Target: cytochrome C biogenesis protein (bacterial; possibly a single domain of it): MDFKFFKVEIFIPEEYVERLRESLNNIGALTIGGNYDNCMAVSKVTGYWRPLKGANPFNGEEGKLSKAEECKVEFSCKNEILKEVVAVIKRVHPYEVPVINVVPNFIE

Starting nanobody, with both chains numbered sequentially: QVQLVESGGGLVQAGGSLTLSCVASGRISSSYSIGWFRQAPGKEREFVAAIQLNDDSTNYADSVKGRFTISRDDAKNTVYLQMNSLKPEETAVYYCAAYYNSPFMIRRPKDIYWGQGTQVTVSS

The predicted pose of the binder on its target:
Amino acid sequence: MDFKFFKVEIFIPEEYVERLRESLNNIGALTIGGNYDNCMAVSKVTGYWRPLKGANPFNGEEGKLSKAEECKVEFSCKNEILKEVVAVIKRVHPYEVPVINVVPNFIE
Amino acid sequence: QVQLVESGGGLVQAGGSLTLSCVASGRISSSYSIGWFRQAPGKEREFVAAIQLNDDSTNYADSVKGRFTISRDDAKNTVYLQMNSLKPEETAVYYCAAYYNSPFMIRRPKDIYWGQGTQVTVSS
């Protein structure tokens, strides 16, 4: 099944949002309908996690619920540019391997 | 932009104590931890202790639990590391660091704000 558009969703610290926006826009990833660019949505969220046995000690205390404020960034991009989008996100993001959610859009 | 300045290092005899300070300038999001890493000669930099800015929860490397205590004075923008019962193998440069924490990460942070470091020497 071939999809033309994908929703991309990532979580990133607030101070990285503008750098991410510029980098994605520079590769044409944030253009909708050819008439508007820089099209992305930003939400402030609270992230939750609890380190389990074997987790890195700098990520919080094992067994204790941790929280952090962060931003969820969402945008739509064409299938043809998706690999480049993922590469830009990994380059900009403060972590080596961030979670990147890529969801096919049935309708743009 | 975050700048971190460490102080409090020095020479101490084994079994002794030191308090390190890290003064932060600039704004750091509550999604960050501020903590301490150390690097002995010829070794990689390793995690020591951290405090999360959103709730002051703390976490420690296994090698220092029960001996080191991290704390924060928000009014002074300062994080402290109280090091008790110091061992000669804890001789290292100690770095203050600020780094992002999130449930949406799998590996170590690559973008870390580092201080210049402060030398701790523990003599036998």

Every structure and every verdict on binding below was computed, resting on how a structure prediction model judged each mutant's interface, and none was measured.

### Trial 1: Ser31, Phe104, Pro109

The edits were Ser31 to Asn in CDR1, and Phe104 to Tyr and Pro109 to Glu in CDR3. The predicted interface was likely worse than that of the running best, here the starting design, so none was kept. Ser31 had hydrogen-bonded to the backbone of the target's Glu69, Phe104 had packed on its Phe11, Glu70 and Val99, and Pro109 on its Phe58 and Tyr95. The mutant's own pose was too uncertain to read. Glu109 may have hurt by putting a charge where a compact, nonpolar proline had met two aromatic rings.

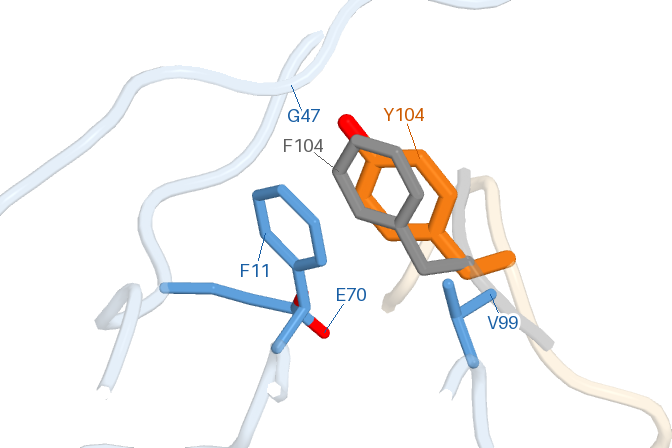
Close-up of Phe104 to Tyr, with the old side chain gray, the new one orange, and the target's Phe11, Gly47, Glu70 and Val99 blue. Dashes in these pictures mark polar contacts in a single prediction; a bond that most other predictions lack is treated as absent in the text.

### Trial 2: Gln52, Ser57, Tyr100

The edits were Gln52 to Tyr and Ser57 to Glu in CDR2, and Tyr100 to Val in CDR3. This mutant was predicted to bind the target more avidly than the running best, and all three edits were carried forward. Gln52 had only grazed the target; Tyr52 packed on its Ala68 and hydrogen-bonded to the backbone of Glu69. Glu57 exchanged packing on Lys64 for a salt bridge with it. Val100 lost Tyr100's hydrogen bond to Glu70 and its packing on Pro94 and Tyr95, but kept Pro13 and a backbone hydrogen bond to Tyr95. The new contacts of Tyr52 may have outweighed those losses.

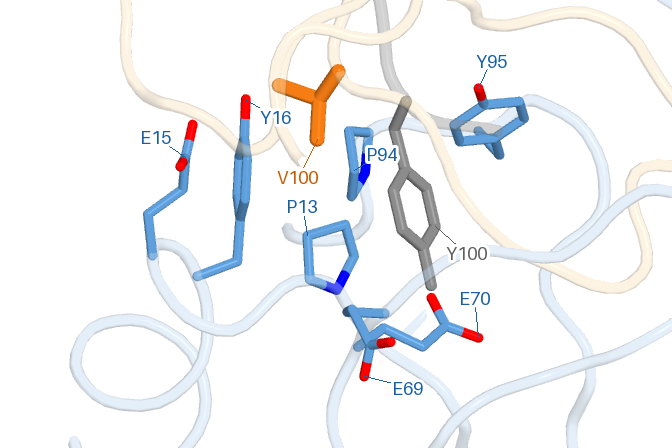
Close-up of Tyr100 to Val beside the target's Pro13, Glu15, Tyr16, Glu69, Glu70, Pro94 and Tyr95.

### Trial 3: Tyr32, Phe104, Ile112

The edits were Tyr32 to Leu in CDR1, and Phe104 to Tyr and Ile112 to Leu in CDR3. The mutant underperformed the running best in the model's prediction, and the edits were dropped. Before them, Tyr32 had lightly touched the target's Glu15, Phe104 had packed on Phe11, Gly47 and Val99, and Ile112 on Phe58. No dependable pose showed what replaced these contacts. One possible cost was the hydroxyl that Tyr104 brought to a largely nonpolar contact.

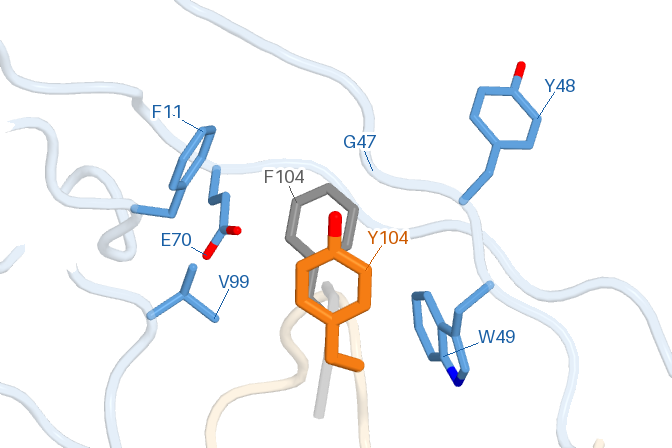
Close-up of Phe104 to Tyr beside the target's Phe11, Gly47, Tyr48, Trp49, Glu70 and Val99.

### Trial 4: Ala50, Tyr52, Phe104

The edits were Ala50 to His and Tyr52 to Glu in CDR2, and Phe104 to Asn in CDR3. Per the model, they probably impaired recognition of the target, and the running best stayed as it was. Ala50 had made only slight contact with the target's Asn59. Tyr52 had packed on Ala68 and hydrogen-bonded to the backbone of Glu69, while Phe104 had packed on Phe11, Gly47 and Val99. The new contacts could not be read with confidence, but giving up two aromatic rings at once may explain the decline.

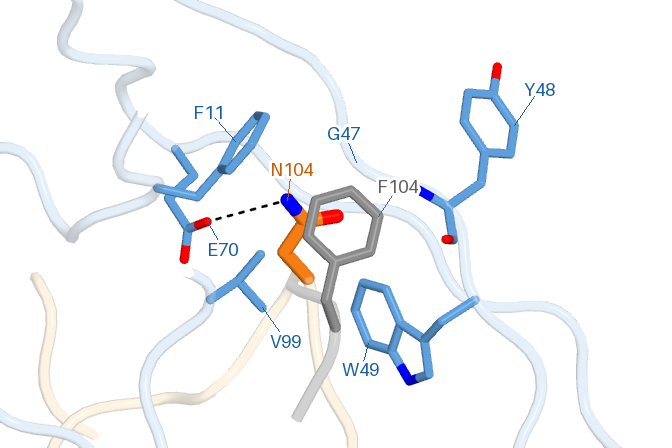
Close-up of Phe104 to Asn beside the target's Phe11, Gly47, Tyr48, Trp49, Glu70 and Val99.

### Trial 5: Ser29, Arg107, Arg108

The edits were Ser29 to Glu in CDR1, and Arg107 to Tyr and Arg108 to Phe in CDR3. With them applied, binding to the target was presumably reduced, and none was carried forward. Ser29 had hydrogen-bonded to the target's Glu15, and Arg107 had packed on Val97. Arg108 had packed on Phe58 and Glu96, with a salt bridge and a backbone hydrogen bond to Glu96. The mutant's placement was unclear, but uncharged Phe108 could not form that salt bridge, a likely part of the loss.

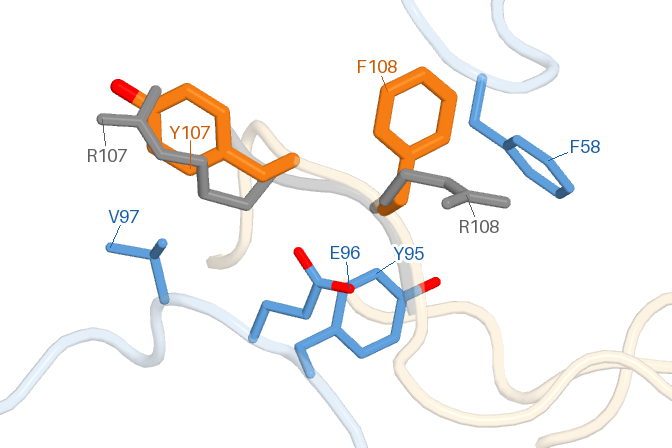
Close-up of Arg107 to Tyr and Arg108 to Phe beside the target's Phe58, Tyr95, Glu96 and Val97.

### Trial 6: Tyr52, Arg108, Pro109

The edits were Tyr52 to Gln in CDR2, and Arg108 to Lys and Pro109 to Glu in CDR3. The predicted interface was likely far worse than that of the running best, which was retained. Tyr52 had held the target's Ala68 and the backbone of Glu69, Arg108 had engaged Phe58 and Glu96, and Pro109 had packed on Phe58 and Tyr95. The model settled on no trustworthy pose. Since Lys108 kept the positive charge, charge at 108 cannot account for the drop; Gln52's lack of an aromatic ring may have contributed.

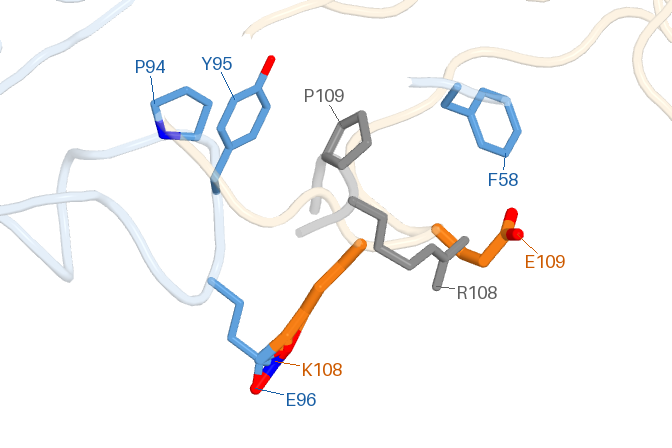
Close-up of Arg108 to Lys and Pro109 to Glu beside the target's Phe58, Pro94, Tyr95 and Glu96.

### Trial 7: Ser33, Thr58, Ser102

The edits were Ser33 to Asn in CDR1, Thr58 to Val in CDR2 and Ser102 to Lys in CDR3. This mutant was predicted to bind the target far less avidly than the running best, so all three were discarded. Ser33 had brushed the target's Asn59, and Thr58 had made a backbone hydrogen bond to Lys64. Ser102 had hydrogen-bonded to Glu70 and packed on Tyr95, with a backbone hydrogen bond there too. Lys102 might have been expected to suit acidic Glu70, but its length may not have fitted the space serine occupied. The uncertain pose left this open.

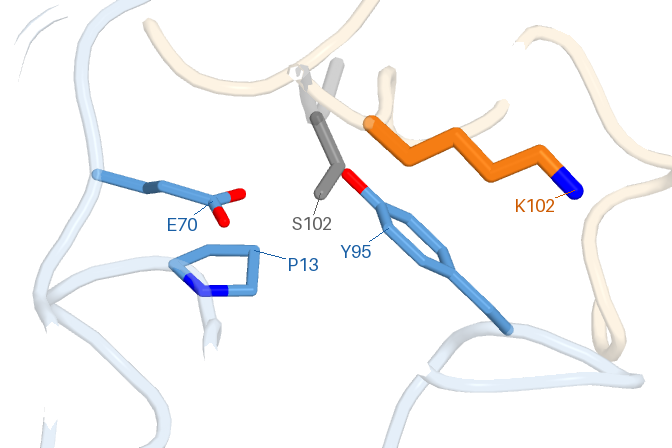
Close-up of Ser102 to Lys beside the target's Pro13, Glu70 and Tyr95.

### Trial 8: Asn101, Phe104

The edits were Asn101 to Val and Phe104 to Trp, both in CDR3. The mutant outperformed the running best in the model's prediction, and both edits were carried forward. Val101 touched the target as lightly as Asn101 had, with Trp49 added to its neighbors. Trp104 kept Phe104's packing on Phe11, Gly47 and Val99, and added packing on Trp49 and a hydrogen bond to the backbone of Tyr48. Its larger aromatic surface may have helped, though the edits were not separated.

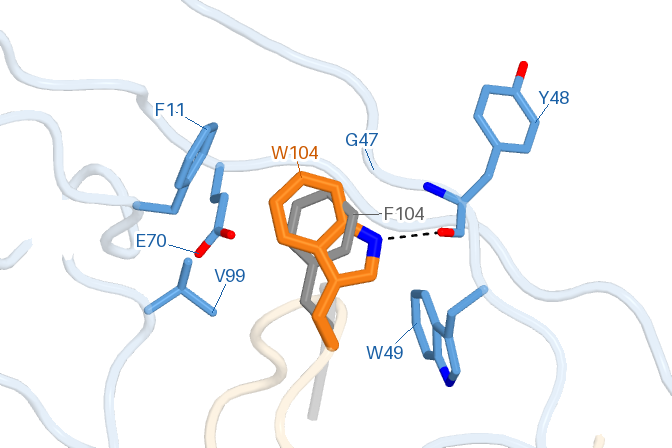
Close-up of Phe104 to Trp beside the target's Phe11, Gly47, Tyr48, Trp49, Glu70 and Val99.

### Trial 9: Ser29, Pro109

The edits were Ser29 to Arg in CDR1 and Pro109 to Lys in CDR3. Per the model, they probably impaired recognition of the target severely, and neither was kept. Ser29 had hydrogen-bonded to the target's Glu15, and Pro109 had packed on Phe58 and Tyr95. Arg29 carried a charge opposite to Glu15's, yet that brought no visible rescue. With no reliable pose, the likeliest inference was that flexible, charged Lys109 replaced proline's nonpolar packing poorly.

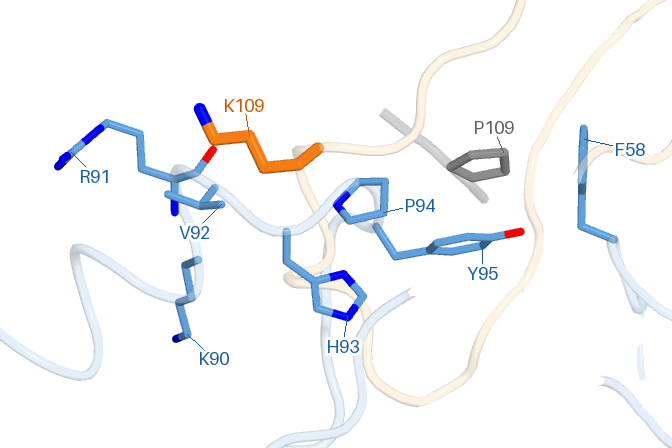
Close-up of Pro109 to Lys, the mutant laid onto the earlier design's pose, beside the target's Phe58, Lys90, Arg91, Val92, His93, Pro94 and Tyr95.

### Trial 10: Ser31, Glu57, Ile106

The edits were Ser31 to Asn in CDR1, Glu57 to Ser in CDR2 and Ile106 to Thr in CDR3. With them applied, binding to the target was presumably enhanced, and all three joined the running best. Asn31 hydrogen-bonded to the backbone of the target's Glu69, where Ser31 had bonded to Glu15. Ser57 gave up the salt bridge with Lys64 but packed on Gly60, Glu61 and Lys64. Residue 106 had no steady target contact before or after. Nearby, Tyr32 gained a hydrogen bond to Glu15 and Ser33 one to Asn59; these polar contacts may have compensated for the lost salt bridge.

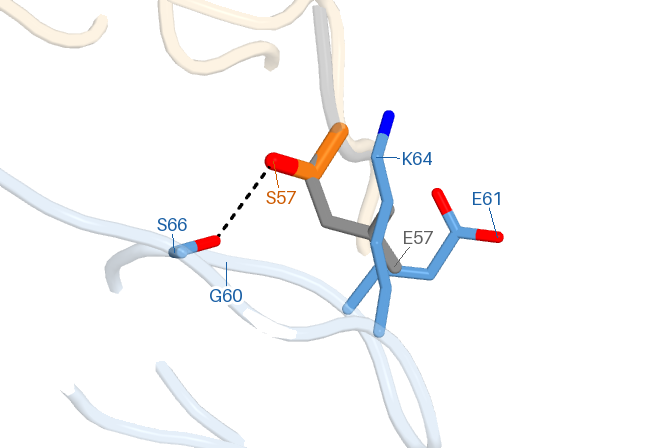
Close-up of Glu57 to Ser, the old binder laid onto the new pose, beside the target's Gly60, Glu61, Lys64 and Ser66.

### Trial 11: Tyr99, Met105

The edits were Tyr99 to Trp and Met105 to His, both in CDR3. The predicted interface was likely better than that of the running best, and both edits were carried forward. Trp99 still packed on the target's Phe58, and its hydrogen bond moved from that residue's backbone to Asn59. His105 kept Met105's packing on Tyr95 and Pro98, added His93 and Val99, and hydrogen-bonded to the backbone of Val99. The gain may reflect side chains that combined aromatic packing with hydrogen bonding.

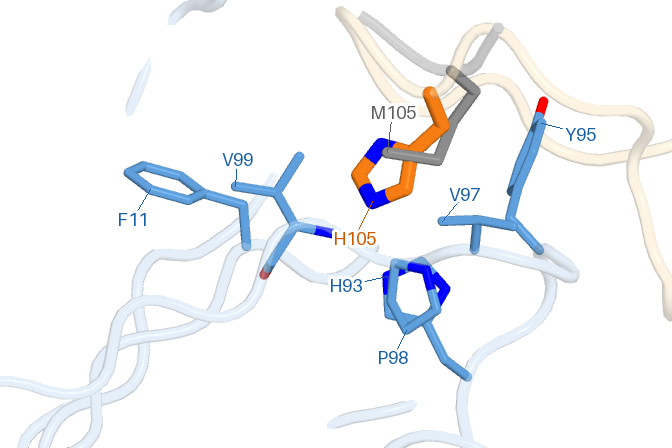
Close-up of Met105 to His beside the target's Phe11, His93, Tyr95, Val97, Pro98 and Val99.

### Trial 12: Val100, Val101

The edits were Val100 to Arg and Val101 to Tyr, both in CDR3. This mutant was predicted to bind the target far less avidly than the running best, and neither edit was kept. Arg100 gained a salt bridge with the target's Glu15 and a hydrogen bond to Tyr16, while Tyr101 packed more widely and hydrogen-bonded to Ser66. Meanwhile Asn31, Tyr32 and Ser33 lost their hydrogen bonds to Glu69's backbone, Glu15 and Asn59. The two larger side chains may have disturbed CDR1's fit.

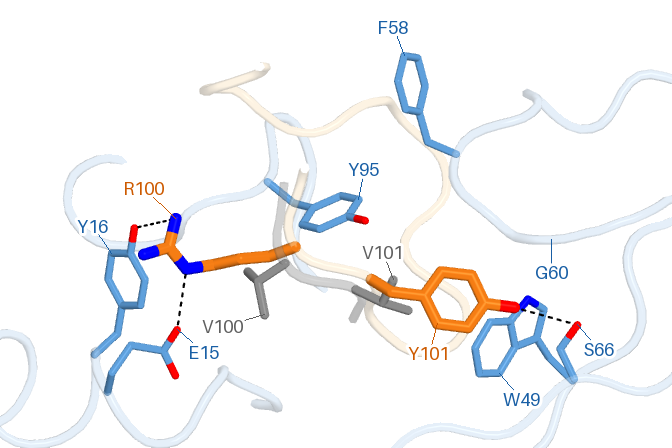
Close-up of Val100 to Arg and Val101 to Tyr beside the target's Glu15, Tyr16, Trp49, Phe58, Gly60, Ser66 and Tyr95.

### Trial 13: Asp56, Asn59

The edits were Asp56 to Leu and Asn59 to Ile, both in CDR2. The mutant underperformed the running best in the model's prediction, and both were dropped. Asp56 had lightly touched the target's Glu61 and Lys64; Leu56 held no steady contact. Ile59 packed on Pro57, Gly60 and Glu61, but lost Asn59's hydrogen bond to the backbone of Pro57. Its nonpolar side chain could not replace that bond, which may have mattered more than the added packing.

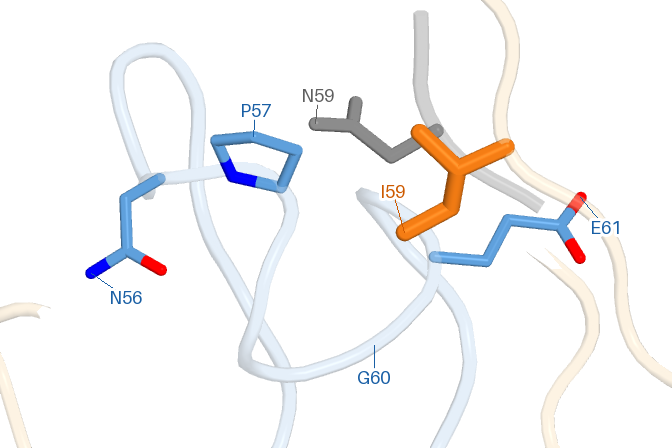
Close-up of Asn59 to Ile beside the target's Asn56, Pro57, Gly60 and Glu61.

### Trial 14: Asp55, Ser57

The edits were Asp55 to Glu and Ser57 to Thr, both in CDR2. Per the model, they probably left recognition of the target intact, and with no gain to carry forward the running best stayed unchanged. Glu55 kept the hydrogen bond to the target's Ser66 and gained one to the backbone of Lys67, but lost Asp55's backbone hydrogen bond to Lys64. Thr57 packed on Gly60 and Glu61, just as Ser57 had. Such similar side chains plausibly balanced out.

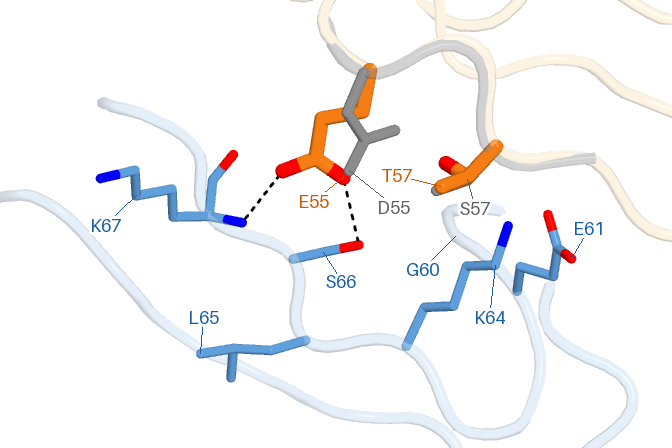
Close-up of Asp55 to Glu and Ser57 to Thr beside the target's Gly60, Glu61, Lys64, Leu65, Ser66 and Lys67.

### Trial 15: Trp99, Val100, Pro103

The edits were Trp99 to Ile, Val100 to Ile and Pro103 to Ile, all in CDR3. With them applied, binding to the target was presumably much reduced, and none was carried forward. Ile99 still packed on the target's Phe58 but lost the hydrogen bond to Asn59. Ile100 reached Glu15 and Tyr16 as well as Pro13 and Pro94. Ile103 exchanged Ala68 for Phe11 and gained a backbone hydrogen bond to Glu70. The loss of Trp99's aromatic ring was one plausible cause.

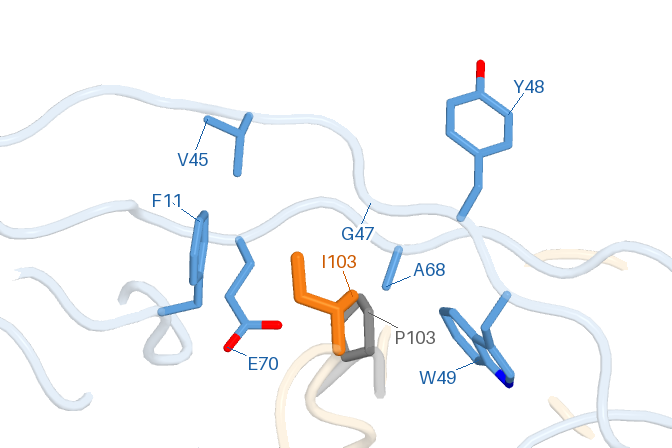
Close-up of Pro103 to Ile beside the target's Phe11, Val45, Gly47, Tyr48, Trp49, Ala68 and Glu70.

### Trial 16: Ser33, Asn59

The edits were Ser33 to Asp in CDR1 and Asn59 to Phe in CDR2. The predicted interface was likely far worse than that of the running best, and both were rejected. Asp33 lost the hydrogen bond to the target's Asn59 and only skimmed Phe58. Phe59 packed on Gly60 and Glu61, but gave up the hydrogen bond to Pro57's backbone and the packing on Pro57. Losing both polar links may have cost more than Phe59's new packing returned.

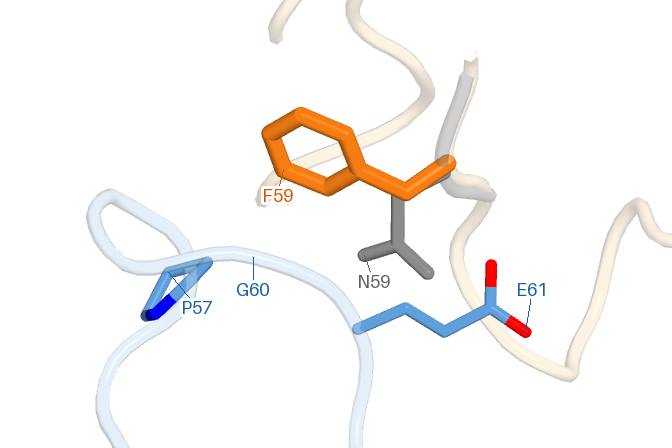
Close-up of Asn59 to Phe, the old binder laid onto the new pose, beside the target's Pro57, Gly60 and Glu61.

### Trial 17: Tyr52, Ser102, Pro109

The edits were Tyr52 to Leu in CDR2, and Ser102 to Thr and Pro109 to Ser in CDR3. This mutant was predicted to bind the target far less avidly than the running best, and no edit was kept. Leu52 still packed on the target's Trp49 but lost Ser66 and the hydrogen bond to Lys67's backbone. Thr102 kept its packing on Pro13 and Tyr95 but lost the hydrogen bonds to Glu70 and Tyr95. Ser109 kept Phe58 and Tyr95 and gained a hydrogen bond to Pro94's backbone. Leu52, with no polar group or aromatic ring, was a likely contributor.

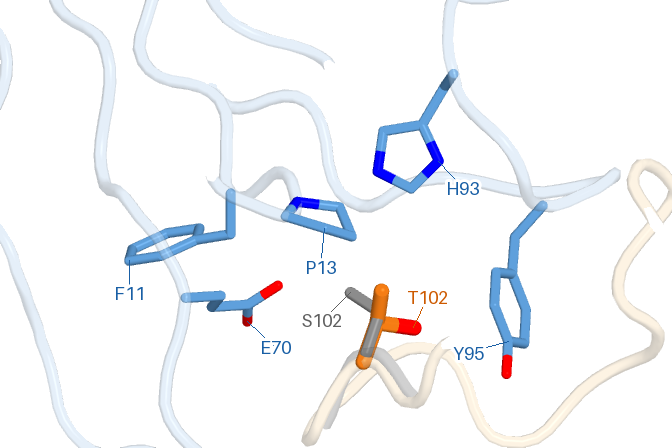
Close-up of Ser102 to Thr beside the target's Phe11, Pro13, Glu70, His93 and Tyr95.

### Trial 18: Tyr32, Pro109

The edits were Tyr32 to Glu in CDR1 and Pro109 to Ile in CDR3. The mutant fell far short of the running best in the model's prediction, and neither edit was adopted. Tyr32 had hydrogen-bonded to the target's Glu15; Glu32 held no steady contact, plausibly because like charges repel. Ile109 still packed on Phe58 and Tyr95, so its listed contacts do not explain the drop. Elsewhere, Trp104 lost its hydrogen bond to Tyr48's backbone.

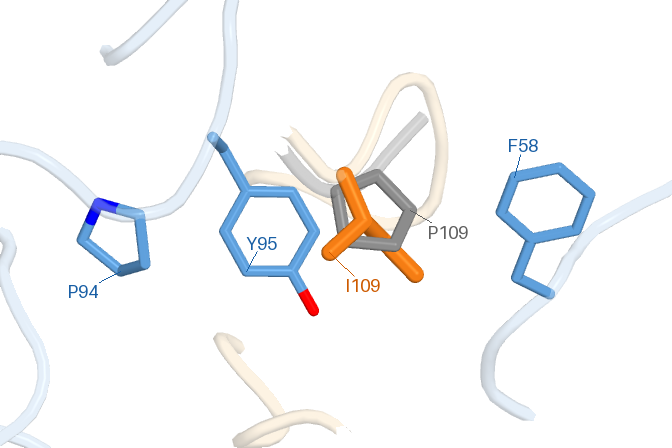
Close-up of Pro109 to Ile beside the target's Phe58, Pro94 and Tyr95.

### Final design

The running best set in Trial 11 was the overall best, predicted to bind far better than the start: QVQLVESGGGLVQAGGSLTLSCVASGRISSNYSIGWFRQAPGKEREFVAAIYLNDDSTNYADSVKGRFTISRDDAKNTVYLQMNSLKPEETAVYYCAAWVVSPWHTRRPKDIYWGQGTQVTVSS

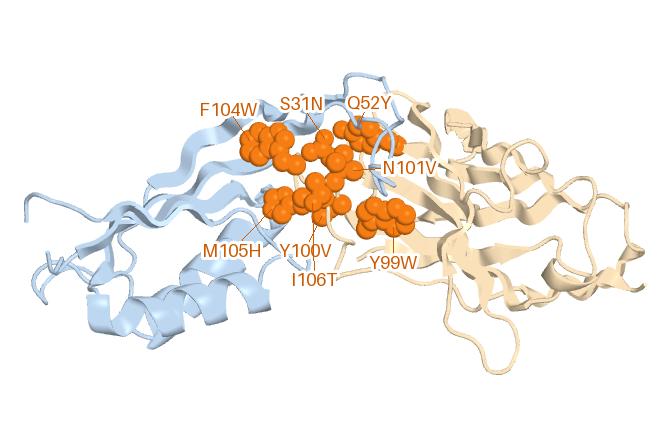
The whole final complex, with the target pale blue, the binder pale orange, and side chains that differ from the start as orange spheres.

### What this target wants from a binder

The predictions favored a CDR3 that carries most of the interface, supported by polar contacts from CDR1 and CDR2. Aromatic side chains suited positions 99 and 104, with Trp in the best design at both, against the target's Phe58 and its Phe11 and Gly47. His105 worked alongside Trp99, and small, nonpolar Val served at 100 and 101, where larger replacements came with large losses.

Tyr was favored at 52, over Glu, Gln and Leu, and at 32, near Glu15. Ser33, Asn59 and Ser102 looked best left as they were, each holding hydrogen bonds. Arg108 paired with Glu96, and even Lys there came with a large loss. Pro109 deserved the most caution: Glu, Lys, Ser and Ile all appeared only in mutants that fared worse. Position 57 was more forgiving, and Asn31 appeared in both a losing and a winning combination.

The predictions advised against assuming that an added charge or a wider contact would help, since Arg100 gained a salt bridge in a mutant that fell far behind. Because edits were always tried together, these are leanings for each position, not isolated effects.